An isoleucine side chain juts from a β-strand of ThiS, offering a binder a greasy knob with polar backbone running on either side. This protein from Porphyromonas is our target, and our binder is a nanobody.

Target sequence: MQVTINNQPITCLEGMGLAALLEAERIQVERTAIAVNGEVVPRASWPDFRLSEGDEILIIQATYGG

Starting nanobody: QVQLQESGGGSVQAGGSLKLSCAASGRTSSILVMGWFRQAPGQDREFVATILRSGSAFYADSVKGRFTISRDNAKNTGYLQMNSLKPEDTAVYYCAAILRDSSGLVFKFDYWGQGTQVTVSS

This is the structural model for those sequences.
Amino acid sequence: MQVTINNQPITCLEGMGLAALLEAERIQVERTAIAVNGEVVPRASWPDFRLSEGDEILIIQATYGG
Amino acid sequence: QVQLQESGGGSVQAGGSLKLSCAASGRTSSILVMGWFRQAPGQDREFVATILRSGSAFYADSVKGRFTISRDNAKNTGYLQMNSLKPEDTAVYYCAAILRDSSGLVFKFDYWGQGTQVTVSS
Repeated sequence: MQVTINNQPITCLEGMGLAALLEAERIQVERTAIAVNGEVVPRASWPDFRLSEGDEILIIQATYGG
Repeated sequence: QVQLQESGGGSVQAGGSLKLSCAASGRTSSILVMGWFRQAPGQDREFVATILRSGSAFYADSVKGRFTISRDNAKNTGYLQMNSLKPEDTAVYYCAAILRDSSGLVFKFDYWGQGTQVTVSS
């Protein structure tokens, strides 16, 4: 299936989880926030969040002491 | 290019409220994300809140339940409503933006205002 990360098309396994995709793409997600289809996905939900065909993923670096 | 100008800062007593505004000009239709950061004397700049064009928002834990970020896409203006203010909220508050044409797999805030001072006295 295909999704987008920050407007870039990414091919991934059907039903792939958000956390698994981030690992596969080697994206550094420390100090980031993520939205899918315009809605923020809380970090606690990332391990269980499943992606669908055509999902639009936005990854934003948020700079804070964490 | 985009220019950001904060306003609405000032001094209040603890428990008080302030509303900050961030007026954007320039290529404002390209603004994807607006955010607020703050910096207290002797500390690093700290994330406060961010809001997407959809209105979906994310907050630092230290301000959840007290601060509300919003934006008016037609006026190209972002807002930060700050309630139940504490002395530790004292800082210079900065508006920031991410444009739609940002690149990379992690977008960064590349556009910043000059800051507005918020002082909360006990």

The isoleucine is the target's I60. Numbering runs sequentially along each chain, without an antibody scheme. Every structure and every effect on binding here is a computer's judgment of a modelled interface, not a measurement. Each design changes the nanobody and is compared with the reference, the best so far, which is initially the starting sequence.

Problem. In CDR3, I98 rests on the target's I60, while F107 lies against target N6 and L58 and pairs its backbone with I59 and Q61. Assume I98→M and F107→S are introduced. Is binding predicted to drop?

Solution. Yes, it is predicted to drop sharply, and no reliable bound structure emerges. Serine keeps the backbone groups but gives up the ring's nonpolar surface, a plausible cost, though methionine may contribute.

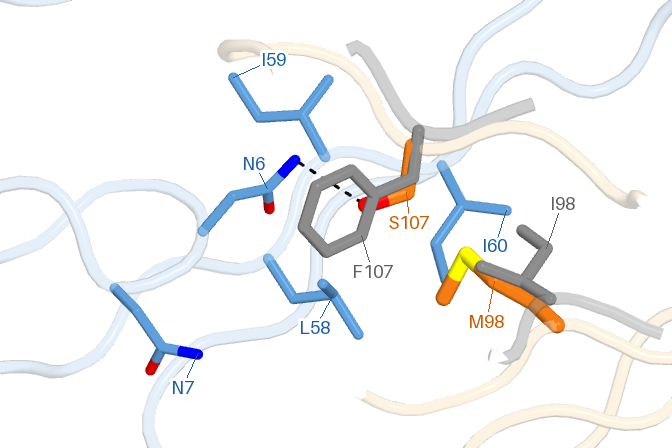
F107→S and I98→M near target N6, L58, I59 and I60, with old side chains gray, new ones orange and target residues blue. In every panel, a dashed line is a polar contact in that particular model; the text follows the consensus of the predictions, so the two can differ.

Problem. The backbone of CDR3's G104 hydrogen-bonds to target N6. In which direction does G104→H, together with F107→S at the strand pairing, push predicted binding?

Solution. Steeply downward, with the placement uncertain. Serine 107 is again suspect, but the loop may also need a bend that glycine makes easily.

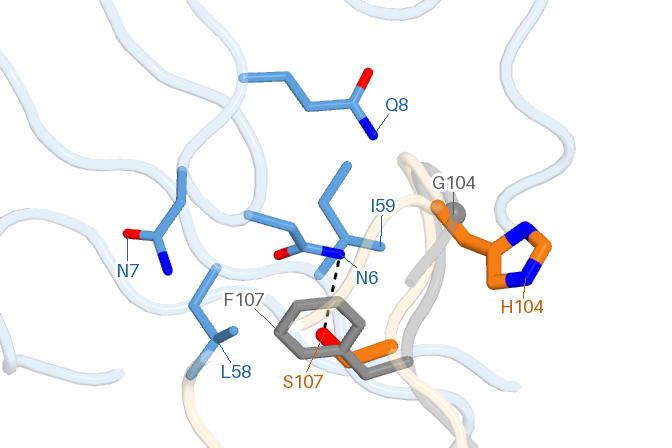
F107→S and G104→H near target N6, Q8 and L58.

Problem. S56 in CDR2 touches target E39 and hydrogen-bonds to the V40 backbone, and F109 in CDR3 leans on target I60. Do S56→G and F109→H help or harm predicted binding?

Solution. They harm it badly, leaving no trustworthy model. Glycine lacks the hydroxyl and histidine is a more polar partner for isoleucine, but this pair alone cannot tell us which matters.

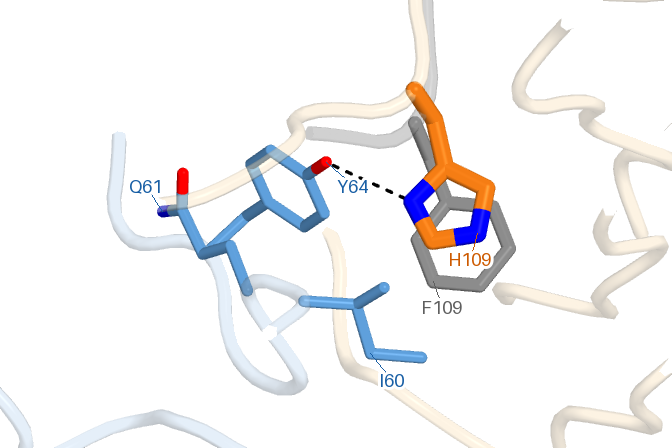
F109→H beside target I60, Q61 and Y64.

Problem. V33 in CDR1 meets target I60, and V106 in CDR3 meets target I59 and Q61. With V33→I and V106→T, would you expect a stronger or weaker binder?

Solution. Much weaker, by prediction, with no settled binding mode. Isoleucine may crowd the site, or threonine may put a hydroxyl where a methyl fits better.

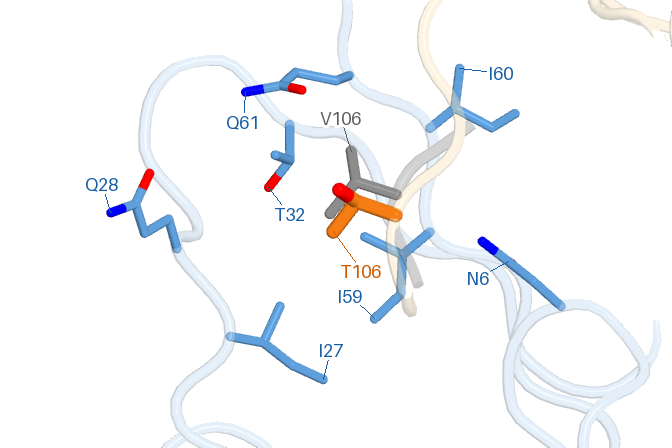
V106→T among target I27, T32, I59 and Q61.

Problem. In CDR2, S54 hydrogen-bonds to the target's backbone at G38, and S56 does so at V40. Do S54→D and S56→A strengthen predicted binding?

Solution. No, it is predicted to get far weaker, and the docking is unreliable. Both hydroxyls are gone, and aspartate brings negative charge near target E39, which may repel it.

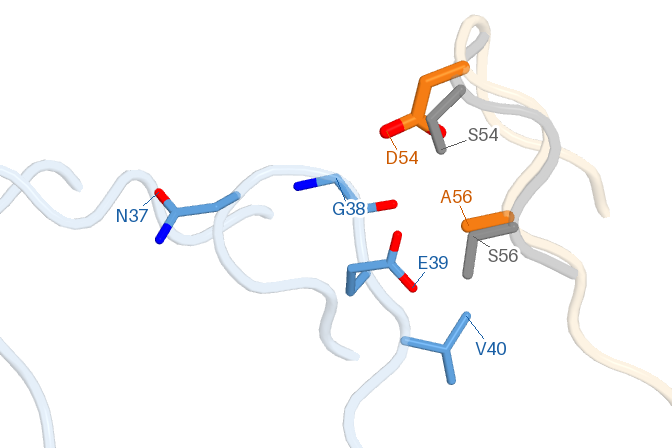
S56→A and S54→D near target G38, E39 and V40.

Problem. Return to S56, against target E39 and V40, and F109, against target I60. Do S56→G and F109→Y hurt predicted binding?

Solution. No, the prediction is essentially unchanged, and the reference stays. G56 only grazes target G38 and V40. Y109 lies against target Q61 and bonds to it through its backbone, while the binder's V106 and K108 let go of Q61 and V106 reaches target T32. Since G56 also accompanied H109, that earlier loss points to histidine, with tyrosine apparently the better substitute for phenylalanine.

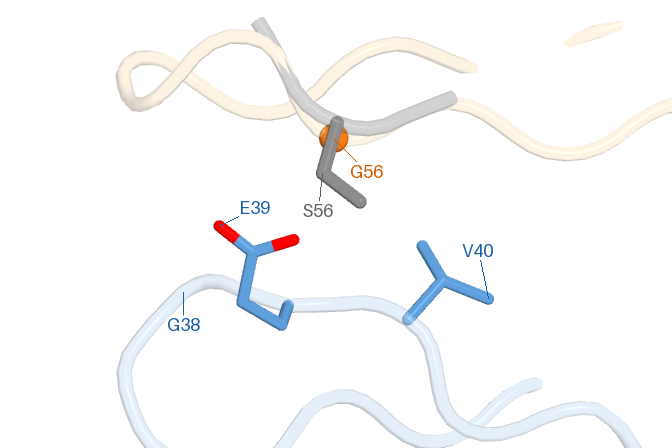
S56→G beside target G38, E39 and V40.

Problem. V33 contacts target I60, and S54 bonds to the target's G38 backbone. Suppose we make V33→S and S54→W. Is binding predicted to fall?

Solution. No, it is predicted to stay level, so neither change is kept. S33 scarcely reaches I60, and W54 trades the hydrogen bond for contact with target G38 and L58. CDR3 shifts too: V106 leaves target I59 and Q61 for T32, F107 leaves L58, and F109 engages Q61. The gains may offset the losses.

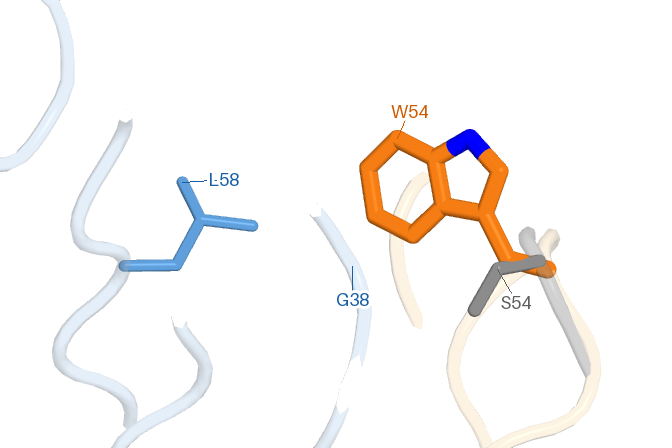
S54→W near target G38 and L58.

Problem. I98 sits on target I60, and G104 bonds through its backbone to target N6. Which way do I98→F and G104→N move predicted binding?

Solution. A long way down, with no credible complex to inspect. The ring may be too bulky at 98, or the loop may resist a side chain at 104.

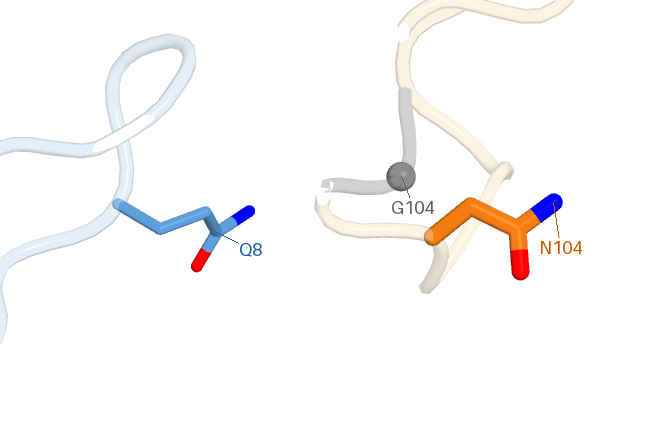
G104→N near target Q8.

Problem. A57 in CDR2 just brushes target V40, whereas F107 covers target N6 and L58 along the paired strand. Tell me plainly: do A57→K and F107→G help or harm in the model?

Solution. They harm predicted binding severely, and the nanobody's position is unresolved. Glycine probably leaves a gap and loosens the strand, although lysine's share is unknown.

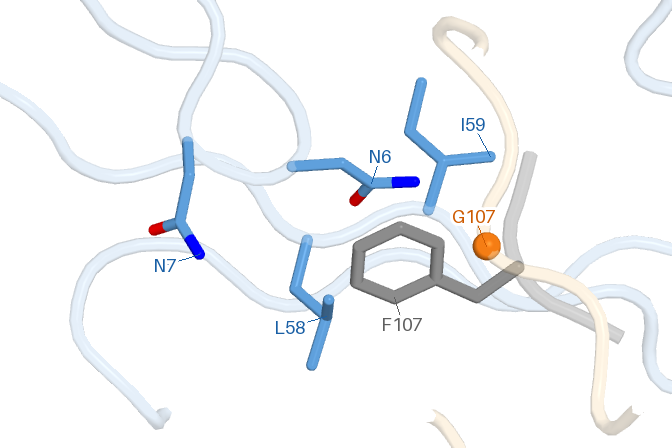
F107→G near target N6, L58 and I59.

Problem. F58 in CDR2 rests against target A33 and V40, and F107 against target N6 and L58. Would F58→V with F107→Q give a stronger or weaker predicted binder?

Solution. Weaker, though by less than the earlier losses, and again without a dependable structure. Valine shortens one nonpolar contact and glutamine makes the other polar, so either could be responsible.

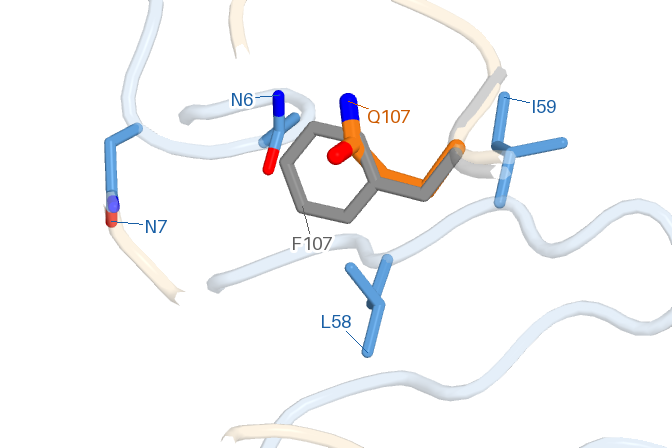
F107→Q near target N6, L58 and I59.

Problem. S56 meets target E39 and V40, and F109 meets target I60. Is the pair S56→D and F109→L expected to strengthen binding?

Solution. No, expected binding is far weaker, and the arrangement is in doubt. Aspartate could repel E39, and leucine may not reproduce the broad face of a ring.

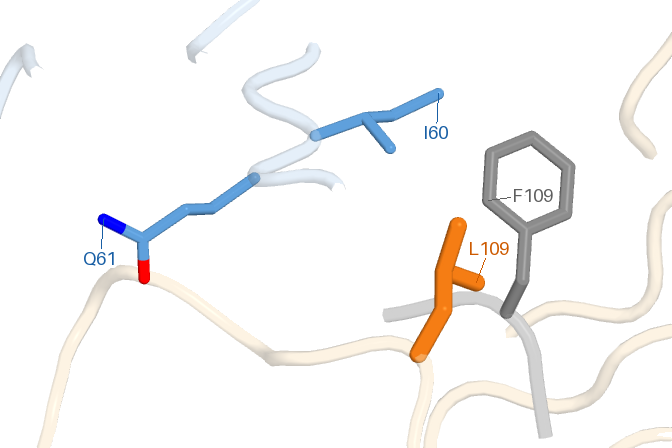
F109→L beside target I60 and Q61.

Problem. S54 bonds to the target's G38 backbone, and F107 lies over target N6 and L58. Do S54→N and F107→Q hurt predicted binding?

Solution. Yes, greatly, and no convincing complex forms. Serine and glutamine at 107 have now each appeared in losses with different partners, suggesting that this position needs hydrophobic bulk.

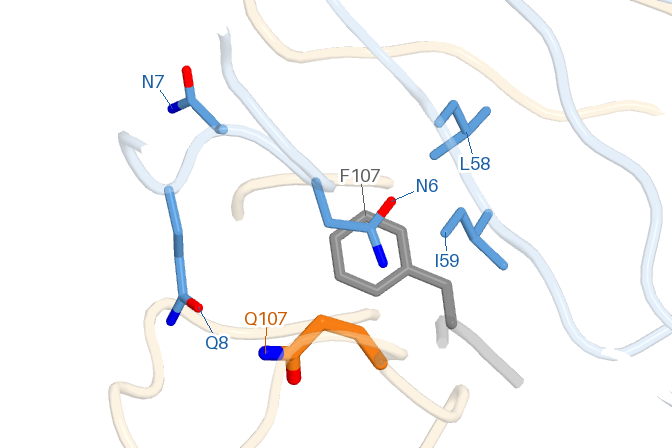
F107→Q near target N6, Q8 and L58.

Problem. In CDR3, R100 skims target N7, and K108 lies along target Q61. Assume R100→L and K108→P are made. Does predicted binding drop?

Solution. Yes, heavily, with the fit left uncertain. Proline lacks a backbone NH and restricts the chain, which could distort the strand pairing next door. Losing arginine may matter as well.

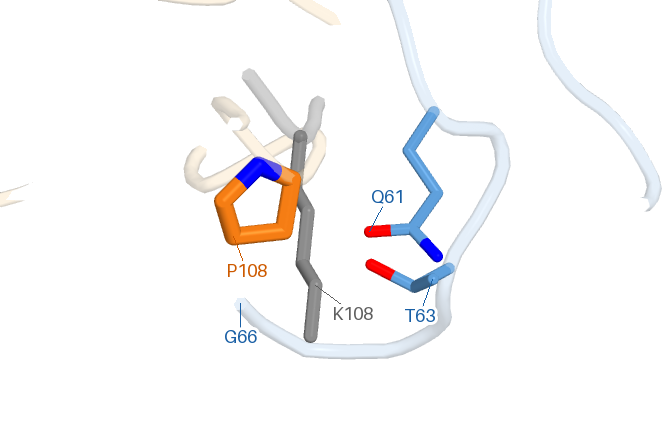
K108→P near target Q61, T63 and G66.

Problem. L32 in CDR1 touches target L58, and the G104 backbone bonds to target N6. In which direction do L32→F and G104→L push predicted binding?

Solution. Far downward, with no secure placement. Every replacement of G104 has accompanied a large predicted loss, consistent with a need for glycine, but none has come alone.

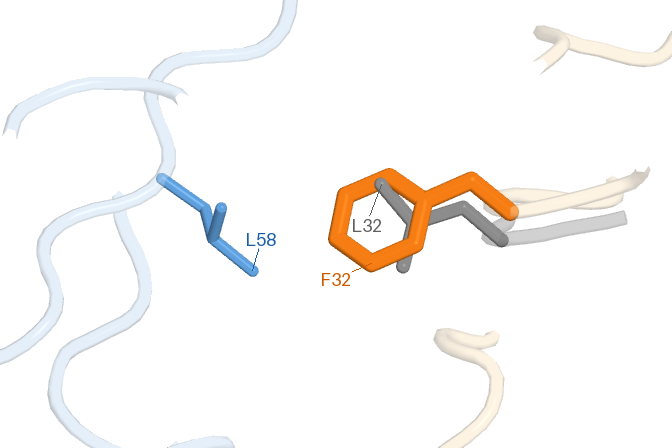
L32→F beside target L58.

Problem. R100 has only a glancing contact with target N7, while F109 presses on target I60. Do R100→K and F109→I help or harm predicted binding?

Solution. They do considerable harm, and the modelled complex cannot be trusted. Lysine preserves the charge, so suspicion leans toward 109, where only phenylalanine and tyrosine have held up. Arginine could still have a role its contacts do not reveal.

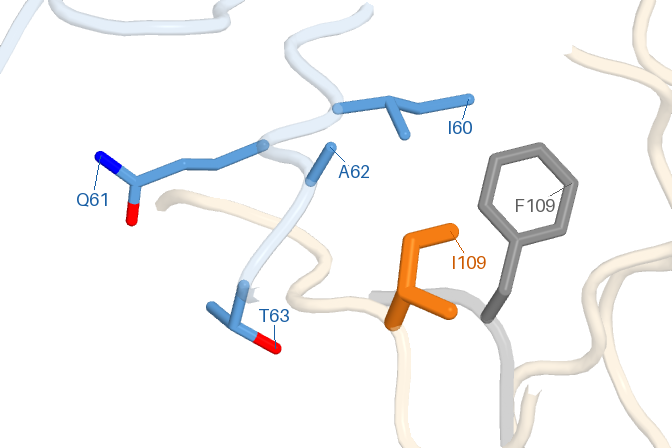
F109→I near target I60, Q61 and A62.

Problem. L52 in CDR2 contacts target G38 and L58, and F107 contacts target N6 and L58 beside its backbone pairing. With L52→I and F107→L, would you predict a stronger or weaker binder?

Solution. Stronger, by prediction, and this design becomes the reference. I52 moves onto target I60, while L107 keeps the N6 contact and the pairing with target I59 and Q61. The binder's I98 slips off I60, and S102 gains a backbone bond to N6 as L105 loses its own. Leucine plausibly supplies the hydrophobic bulk that serine, glycine and glutamine lack, though the credit belongs to the pair.

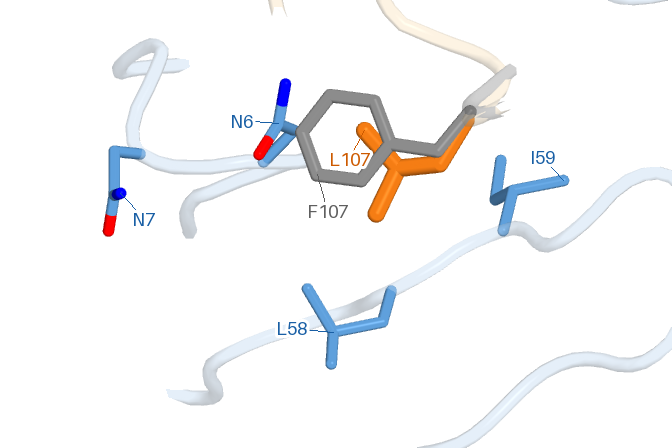
F107→L near target N6, L58 and I59.

Problem. In this reference, T50 in CDR2 has no lasting contact with the target, and S54 touches target G38 and bonds to its backbone. Do T50→L and S54→T strengthen predicted binding?

Solution. Yes, they do, and both are carried forward. L50 reaches target I60, while T54 preserves serine's contacts. The added nonpolar cover on I60 is the likelier explanation, but neither change is tested alone.

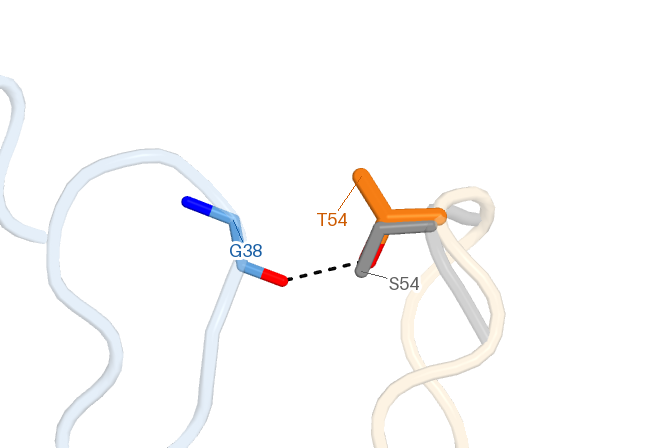
S54→T beside target G38.

Problem. In CDR3, L105 now lies against target I5, Q8 and I27, and L107 against target N6 and I60. Do L105→R and L107→Y hurt predicted binding?

Solution. No, they help it, giving a new reference. R105 lies along target I27 and E25, forms a salt bridge with E25 and hydrogen-bonds to its backbone, while its own backbone bonds to N6. Y107 keeps the strand pairing, covers target N6 and L58, and hydrogen-bonds to the N6 backbone. The binder's I52 loses contact with I60. Both new side chains seem to suit this spot by combining a packing surface with a polar tip that finds a partner.

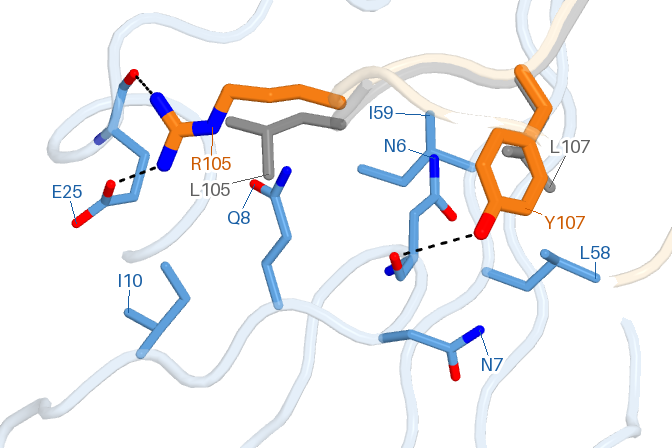
L107→Y and L105→R among target N6, E25, L58 and I59.

Problem. In CDR1, L32 touches target L58, and V33 touches target I60. Assume L32→Y and V33→I are introduced. Is binding predicted to drop?

Solution. Yes, it is predicted to drop, so the reference stands. Y32 still meets L58, and I33 meets both L58 and I60. These contacts do not explain the loss, although crowding would fit the earlier results with F32 and I33.

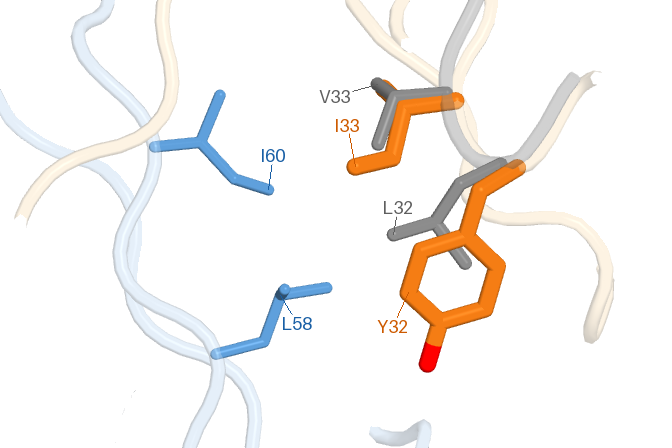
V33→I and L32→Y beside target L58 and I60.

The best design overall carries T50→L, L52→I, S54→T, L105→R and F107→Y. It is predicted to bind far better than the starting nanobody, with a confidently modelled interface.

Final nanobody: QVQLQESGGGSVQAGGSLKLSCAASGRTSSILVMGWFRQAPGQDREFVALIIRTGSAFYADSVKGRFTISRDNAKNTGYLQMNSLKPEDTAVYYCAAILRDSSGRVYKFDYWGQGTQVTVSS

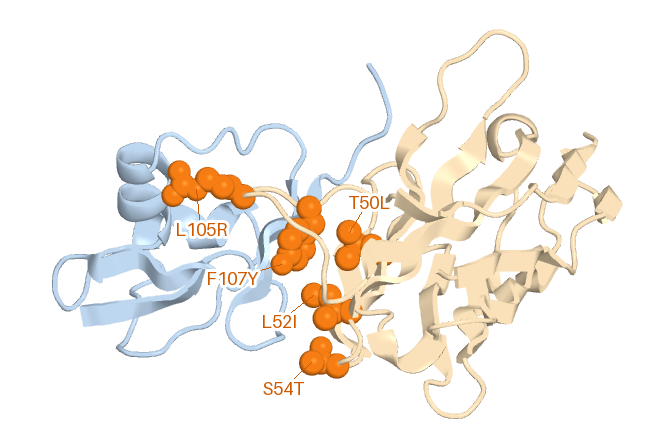
The final complex, with the target pale blue, the binder pale orange and side chains that differ from the start as orange spheres.

What, then, does this target want? The predictions favor nonpolar cover over its L58 and I60, supplied by the binder's L32, V33, L50, I52, I98 and F109. They favor backbone pairing with target I59 and Q61 through binder position 107, carrying a large, mostly hydrophobic side chain, with tyrosine also reaching the N6 backbone. Nearby, they favor glycine at 104, arginine at 105 facing target E25, and phenylalanine or tyrosine at 109. In CDR2, hydroxyls at 54 and 56 suit the target's G38 and V40 backbone, though neither appears indispensable, and F58 covers target A33 and V40. The binder's framework residues F37, R45, F47 and W112 meet the target's A62 to Y64.

Because the changes come in pairs, the warnings are tentative. The predictions argue against small or strongly polar residues at binder position 107, histidine or aliphatic residues at 109, proline at 108, side chains at 104, acids near target E39, and extra bulk at binder positions 32 and 33.